The binder covers a surface made of a helical stretch, a short neighbouring loop and the terminal leucine of the target, a DUF5622 domain-containing protein from Sulfolobaceae. Structures, and judgements of whether binding rises, falls or holds, are all computed, not measured.

The target sequence: MLKHGKYIYVDLGNKYLKVRVLKSRDENSPDRYVLTRFVTKYRPRNVEIVKLDNLPIEVRDKITNYFL

The starting antibody Fv: VH: EVQLQQSGPELVKPGASVKMSCKASGYTSDRFWINWVKQSHGKSLEWIGRIHMEYEVIFYNQKFKGKATLTVDKSSRTAHMELRSLTSADSALYFCVRELRRFYNYDAYWGQGTTVTVSS VL: DILLTQSPAILSVSPGERVSFSCRASQSISKYLHWYQQRTNGSPRLVIKYASTLESGIPSRFSGSGSGTDFTLSINSVESEDIADYYCQQTFLTSYTFGGGTKLEIK

Computed backbone of the complex, before any changes:
């Protein structure tokens, strides 16, 4: 099932994408971020929310290329 | 062949709203963005925002938040932009742009533009 | 916001000459810069993507170079059909920006 990591949400403007962060991976590696298929228009509570532009460019491209 | 057909010219009075359309055809997937770009008479280009056709994720230029509203009608493959509280500064040529973004490939196809003229 | 500064505002050259268009970004945008051509009364069209990749259907006399903050579009032998306005665009941030444009004239 799940491994060692935490869930965060990436702010996509009008929607939020649930992403799993693998804490053992390099901070700037796109492999640190495992995308889920869960997207919501509702702002999640009690969880870290990160702006897309604050992620490393390779991570931004992974997210953009996968969904957007 | 990919085509973008934009709605016709608009002549409107100050304070009114206008809603223009951009119909996309000639593609097999809705996994692309429609961008909107304002071209003023001085030929400058301003990016207004973009909306994803399938997932309806929207990014706005902060300058145009409250001015522009982007929507899509997926069943008709049409993107819309509404401009509200029009002033003479909103008189411009407005393009829709189909964007497909990949790691090593980028496509941007521009519609013919919609002219908006705001006059009393 | 990322500011793109294009220079010069106008380039005037003779047919067959080499020309270069400059686009400078206010911060590093890596390779996420695209070049567009807009002929009079026409819509912009993509010429160079990701700083240096030639778009399909664009003549090989067009080329692009640069990374980070300084980018160049070049035409190695200008033809009359190249008369147009040229714009750079960054797609590094989720909020895109365009440069102010450079007009190419042939004299």
């Amino acid at each position: 099932m799940l491994k060692h990591g935490k869930y965060i949400y990436v702010d996509l403007g009008n929607k939020y994408l649930k992403v799993r962060v693998l804490k053992s991976r390099d901070e700037n590696s796109p492999d640190r971020y495992v995308l889920t298929r869960f997207v919501t228009k509702y702002r999640p509570r009690n969880v870290e929310i990160v702006k897309l532009d604050n992620l490393p460019i390779e991570v931004r491209d992974k997210i953009t290329n996968y969904f957007l | 062949e990919v085509q973008l057909q934009q709605s016709g010219p608009e002549l409107v009075k100050p304070g009114a709203s206008v809603k223009m359309s951009c119909k996309a055809s000639g593609y097999t997937s809705d996994r692309f963005w429609i961008n909107w770009v304002k071209q003023s008479h001085g030929k400058s280009l301003e990016w207004i925002g973009r909306i994803h056709m399938e997932y309806e994720v929207i990014f706005y230029n902060q300058k145009f938040k409250g001015k522009a509203t982007l929507t899509v009608d997926k069943s008709s493959r049409t993107a819309h932009m509404e401009l509200r509280s029009l002033t003479s500064a909103d008189s411009a040529l407005y393009f829709c742009v189909r964007e497909l973004r990949r790691f090593y490939n980028y496509d941007a196809y521009w519609g013919q533009g919609t002219t908006v003229t705001v006059s009393s | 916001d990322i500011l793109l500064t294009q220079s010069p505002a106008i380039l005037s050259v003779s047919p067959g000459e080499r020309v270069s268009f400059s686009c400078r970004a206010s911060q590093s945008i890596s390779k996420y810069l695209h070049w567009y051509q807009q002929r009079t009364n026409g819509s912009p069209r993509l010429v160079i993507k990701y700083a240096s990749t030639l778009e399909s259907g664009i003549p090989s006399r067009f080329s692009g170079s640069g990374s980070g903050t300084d980018f160049t579009l070049s035409i190695n032998s200008v033809e009359s059909e190249d008369i147009a306005d040229y714009y750079c665009q960054q797609t590094f941030l989720t909020s895109y920006t365009f440069g102010g444009g450079t007009k190419l004239e042939i004299k």

Binder residues carry H: or L: for the heavy or light chain, numbered sequentially along each; target residues have no prefix. CDR-H2 lies against the loop from Leu12 to Lys15 and against Phe67 and Leu68, while CDR-H3 and the light chain share the helical face from Leu52 to Asn65. Each trial modifies the best design so far, the incumbent.

Trial 1 is H:Y55M + H:V57H, in CDR-H2. H:Tyr55 rests on Phe67 and hydrogen-bonds to Lys15 through its backbone, and H:Val57 meets Leu12 and Leu68. Once both are replaced, predicted affinity is far lower. No reliable bound arrangement emerges, so any explanation is tentative, but losing a ring and putting polar histidine among leucines could both hurt.

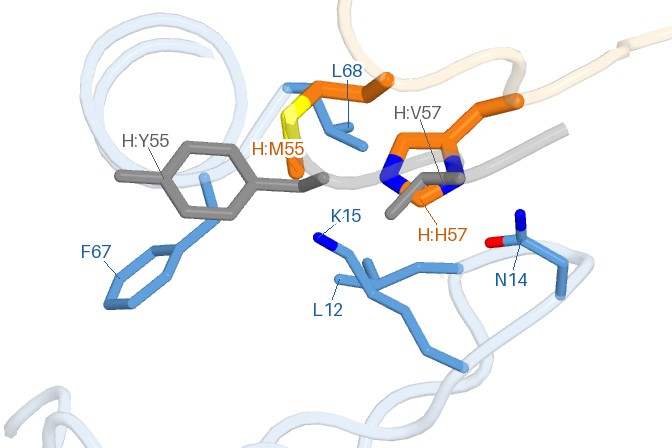
H:Y55M and H:V57H near Leu12, Lys15, Phe67 and Leu68, with old side chains gray, new ones orange and target residues blue. Dashes in these pictures mark polar contacts in a single prediction; some don't hold up in repeat predictions, and the text doesn't count them.

Trial 2, H:R101G, removes a CDR-H3 side chain that forms a salt bridge with Asp61 and leans on Thr64. What it produces in the model is essentially unaltered binding, and the incumbent stays. Glycine only grazes Thr64, Asn65 and Leu68. The bridge seems to earn little, as often happens when water competes for both charges.

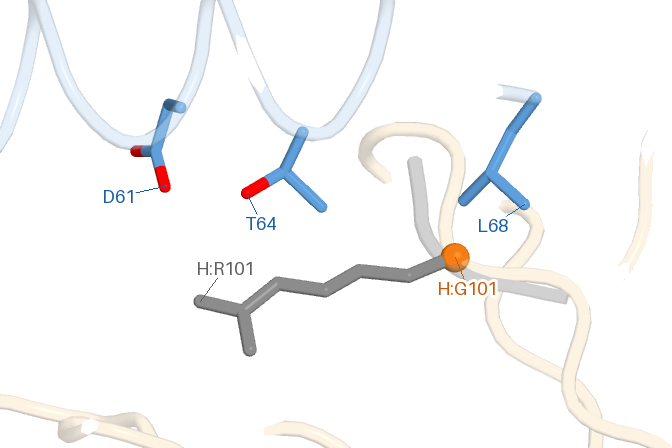
H:R101G with Asp61, Thr64 and Leu68.

Trial 3 is H:F103S + L:F92D. H:Phe103 covers Asp61, Lys62 and Asn65; L:Phe92, in CDR-L3, covers Ile57 and Arg60 and makes a backbone hydrogen bond to the latter. There is reason to expect that the pair weakens binding. Serine hydrogen-bonds to Asn65 and aspartate pairs with Arg60, but these polar links apparently cannot repay the lost packing.

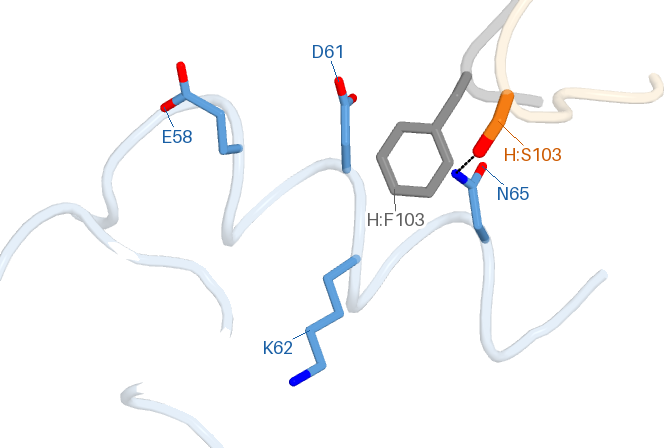
H:F103S with Asp61, Lys62 and Asn65.

Trial 4, H:I58G + H:F103D, changes the same heavy-chain ring, along with a CDR-H2 isoleucine that touches Asn14 and hydrogen-bonds to it through the backbone. Versus the incumbent, this is predicted to bind worse. Glycine keeps only the backbone bond, aspartate bonds to Asn65, and light-chain packing on Arg60 and Asp61 falls away. A looser loop or an acid near Asp61 could be responsible.

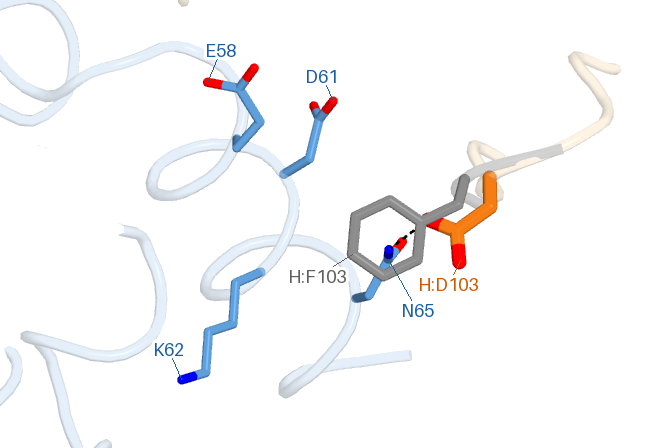
H:F103D with Glu58, Asp61, Lys62 and Asn65.

Trial 5 is H:F32Y + H:V57I. H:Phe32, in CDR-H1, has no lasting contact with the target, while H:Val57 sits on Leu12 and Leu68. With these in the sequence, predicted affinity is higher, and both are carried forward. The tyrosine also stays clear of the target, and isoleucine now touches Leu12 and Phe67. Its extra carbon may fill this hydrophobic patch better, though the credit cannot be divided.

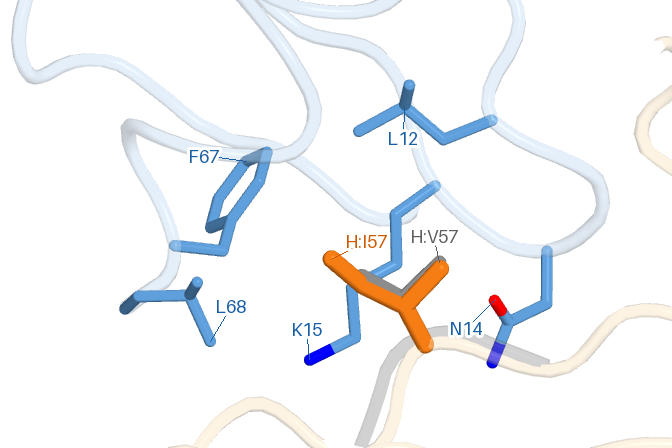
H:V57I with Leu12, Phe67 and Leu68.

Trial 6, H:Y55F + L:Y32W, alters the tyrosine on Phe67 and a CDR-L1 tyrosine that lies across Ile57 and Asp61, hydrogen-bonding to the acid. What it produces is weaker computed binding. Position H:55 keeps its contacts; tryptophan keeps the packing but loses the bond to Asp61, and H:Phe103 slips off Asn65. Either missing hydroxyl might matter.

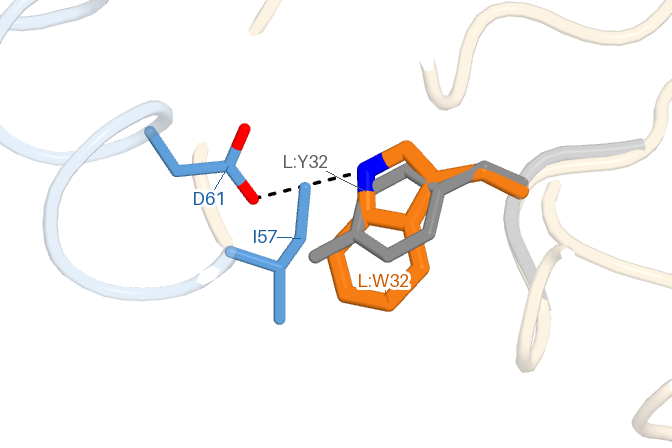
L:Y32W with Ile57 and Asp61.

Trial 7, H:D30N + H:E99S, neutralizes acids in CDR-H1 and CDR-H3, neither in steady contact with the target. There is reason to expect stronger binding, and this becomes the incumbent. The new residues make no steady contact either, and H:Arg101 leaves Thr64, so contacts do not explain the gain. Altered electrostatics or loop conformation might.

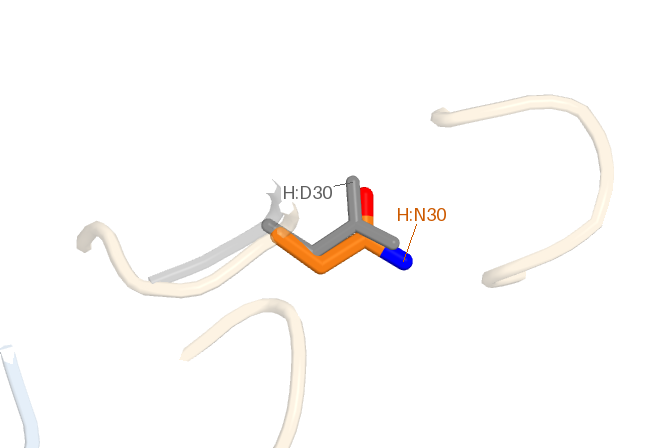
H:D30N, with no target residue near enough to draw.

Trial 8 is H:I57L + H:R101Y, replacing the isoleucine on Leu12 and Phe67 and the arginine paired with Asp61. Against the incumbent, it binds worse in the model. Leucine adds a contact with Lys15, tyrosine gives up the salt bridge and rests on Thr64, and H:Phe103 loses Lys62. Since the bridge looked dispensable earlier, side-chain shape at either position is the likelier cause.

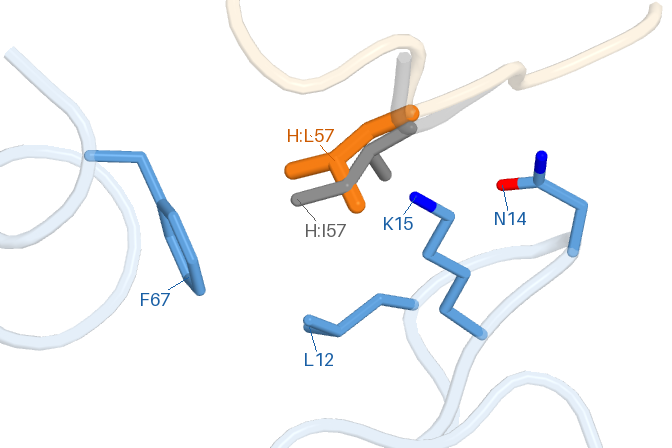
H:I57L with Leu12, Lys15 and Phe67.

Trial 9 is H:R31W + H:F59V. In the incumbent, H:Arg31 of CDR-H1 touches Leu68 and hydrogen-bonds to the backbone of Tyr66 and Leu68, while H:Phe59 of CDR-H2 covers Leu12 and Gly13. Once these are replaced, expected affinity is lower. Neither new residue holds on to the target, H:His52 loses its bond to the Phe67 backbone, and H:Tyr55 shifts toward Asn14 and Leu68. The heavy chain seems to reseat after losing its anchors.

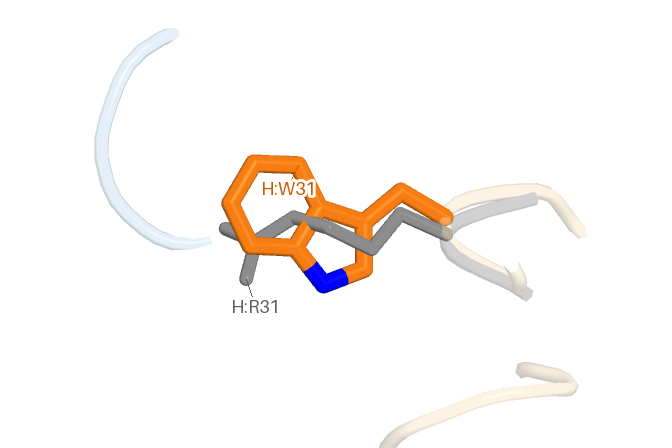
H:R31W, with the old binder laid onto the new pose and no target residue near enough to draw.

Trial 10, H:Y32F + H:I57L, changes a tyrosine that just brushes Leu68 and the isoleucine on Leu12 and Phe67. The predicted result is weaker binding. Phenylalanine has no steady contact, and as in trial 8, leucine reaches Lys15 while H:Phe103 loses Lys62. The repetition suggests that leucine's branching fits less well, although it has not been tested alone.

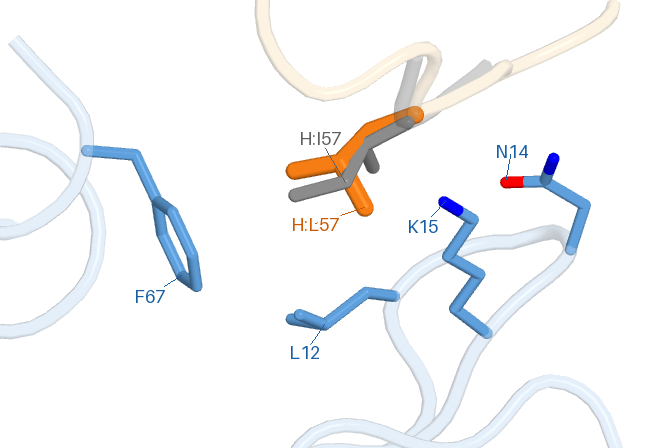
H:I57L with Leu12, Asn14, Lys15 and Phe67.

Trial 11 is H:Y55F alone, taking the hydroxyl from the residue that meets Phe67 and Lys15. There is reason to expect that this makes binding weaker. Both contacts survive, although H:Phe103 loses Lys62. The hydroxyl evidently contributes something the local contacts do not reveal, which means trial 6 need not be blamed on its tryptophan.

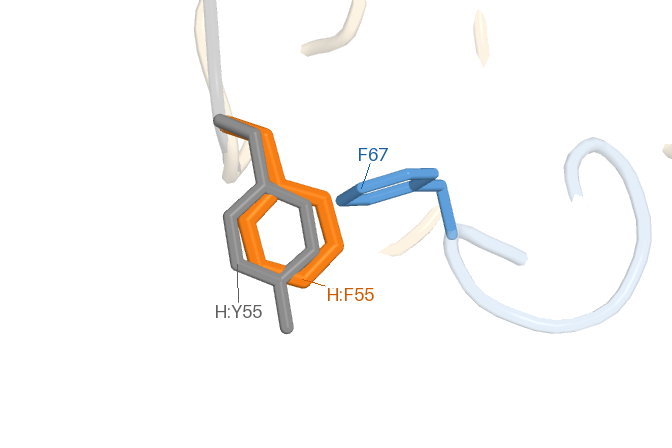
H:Y55F with Phe67.

Trial 12, H:W33F, shrinks a CDR-H1 ring that by now only skims Leu68. Compared with the incumbent, it is predicted to bind better, and it is carried forward. Phenylalanine settles against Leu68. The smaller ring probably lets the leucine nestle in where the bulky indole fitted awkwardly.

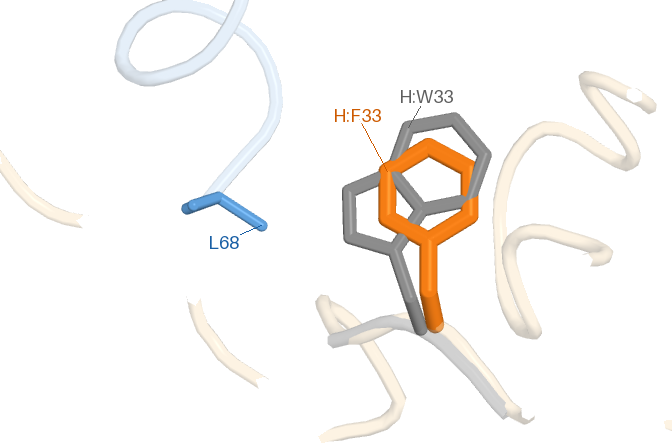
H:W33F with Leu68.

Trial 13 is H:L100F + L:L93T. The CDR-H3 leucine touches Leu68, and the CDR-L3 leucine lies against Asp53. With both replaced, computed affinity is lower. Phenylalanine still meets Leu68, but threonine scarcely reaches Asp53 or Arg60, and H:Phe103 loses a backbone hydrogen bond it has acquired with Asn65. Crowding at Leu68 and thinner cover on Asp53 are both plausible causes.

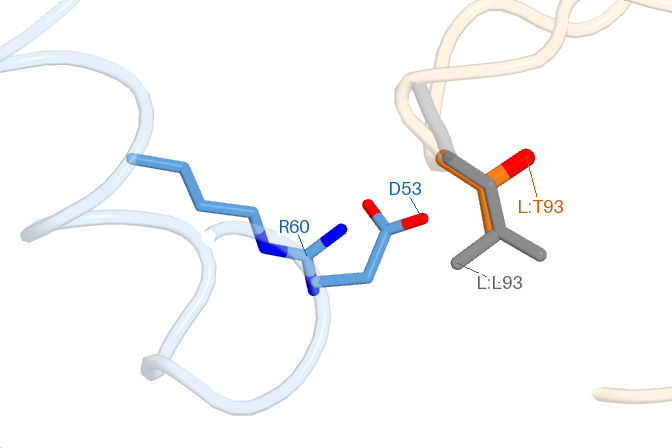
L:L93T with Asp53 and Arg60.

Trial 14, H:F103V + L:L93R, replaces the ring spanning Asp61, Lys62 and Asn65 and the leucine on Asp53. What it produces is about the same predicted binding, so the incumbent stands. Valine touches only Asp61; arginine keeps the packing on Asp53 but brings its charge near Arg60. A ring at H:103 therefore seems optional, unless the two replacements offset each other.

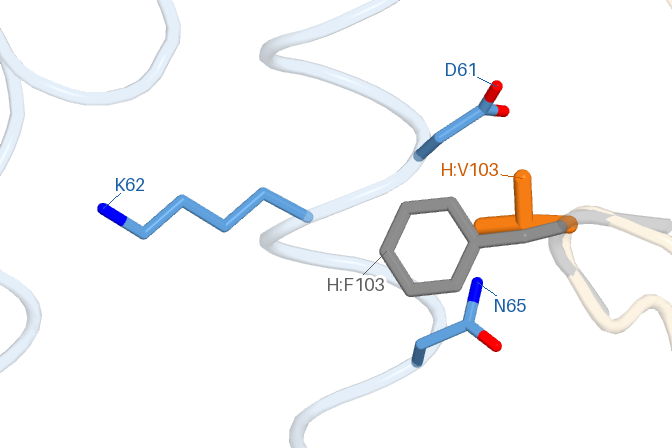
H:F103V with Asp61, Lys62 and Asn65.

Trial 15, H:I57Y, puts an aromatic residue where isoleucine meets Leu12 and Phe67. There is reason to expect far weaker binding. The model finds no dependable placement for the complex. Most likely the space is too tight for a ring, which would also fit the result with histidine in trial 1.

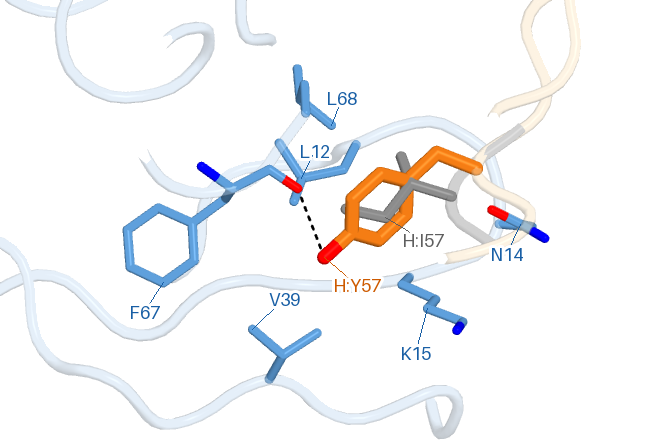
H:I57Y with Leu12, Lys15, Val39, Phe67 and Leu68.

Trial 16, H:F103Y, adds a hydroxyl to the ring over Asp61, Lys62 and Asn65. Versus the incumbent, it is predicted to bind about equally well, and is not adopted. Tyrosine keeps the packing on Asp61 and Asn65 and the backbone bond, but loses Lys62. That contact appears to matter little, so its loss is a poor explanation for earlier declines.

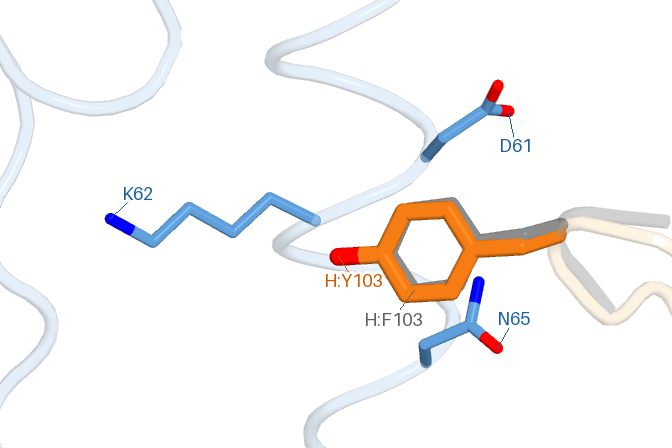
H:F103Y with Asp61, Lys62 and Asn65.

Trial 17, H:R31K + H:I57V, changes the arginine bonded to the backbone of Tyr66 and Leu68 and the isoleucine on Leu12 and Phe67. Once both are in, predicted affinity is far lower. Lysine touches Leu68 without those hydrogen bonds, valine keeps isoleucine's partners, and contacts with Arg60, Asp61 and Asn65 drop out elsewhere. I suspect that lysine cannot match the spread of donors on a guanidinium group, but the smaller valine may share the blame.

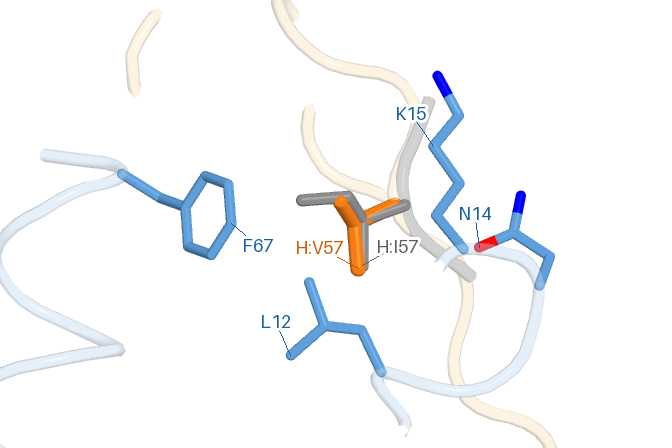
H:I57V with Leu12, Lys15 and Phe67.

The best design overall comes from trial 12. It carries H:D30N + H:F32Y + H:W33F + H:V57I + H:E99S, has a confidently modelled interface, and is predicted to bind far better than the start.

Its sequence: VH: EVQLQQSGPELVKPGASVKMSCKASGYTSNRYFINWVKQSHGKSLEWIGRIHMEYEIIFYNQKFKGKATLTVDKSSRTAHMELRSLTSADSALYFCVRSLRRFYNYDAYWGQGTTVTVSS VL: DILLTQSPAILSVSPGERVSFSCRASQSISKYLHWYQQRTNGSPRLVIKYASTLESGIPSRFSGSGSGTDFTLSINSVESEDIADYYCQQTFLTSYTFGGGTKLEIK

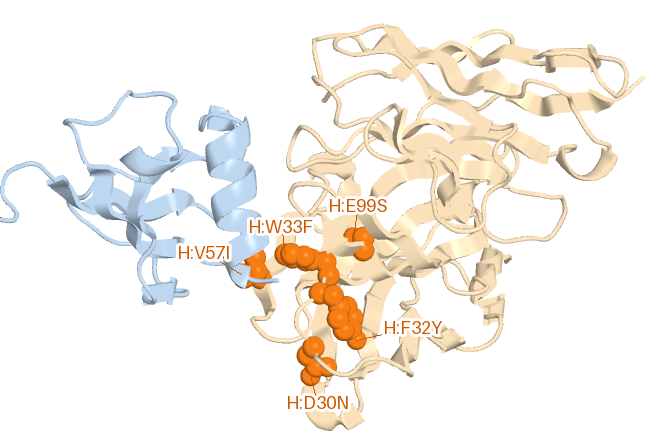
The final complex, with the target pale blue, the binder pale orange and side chains that differ from the start as orange spheres.

The predictions favor closely fitted hydrophobic cover for Leu12, Phe67 and Leu68. The clearest preferences are phenylalanine over tryptophan at H:33, tyrosine over phenylalanine at H:55, and isoleucine rather than a ring at H:57. Paired replacements also argue for keeping H:Arg31 to bond the target's terminal backbone, H:Phe59 on Leu12, H:Ile58 on Asn14 and H:Leu100 on Leu68, and for the neutral H:Asn30 and H:Ser99.

On the helical face, the favored design keeps L:Tyr32 and L:Phe92 over Ile57, Arg60 and Asp61, with L:Thr94, never varied, hydrogen-bonding to Asp53. Position H:103 accepts phenylalanine, tyrosine and perhaps valine, and the H:Arg101 salt bridge looks expendable. The models discourage trading packing for small polar or acidic side chains, adding bulk at H:57, and assuming that a conservative replacement is harmless.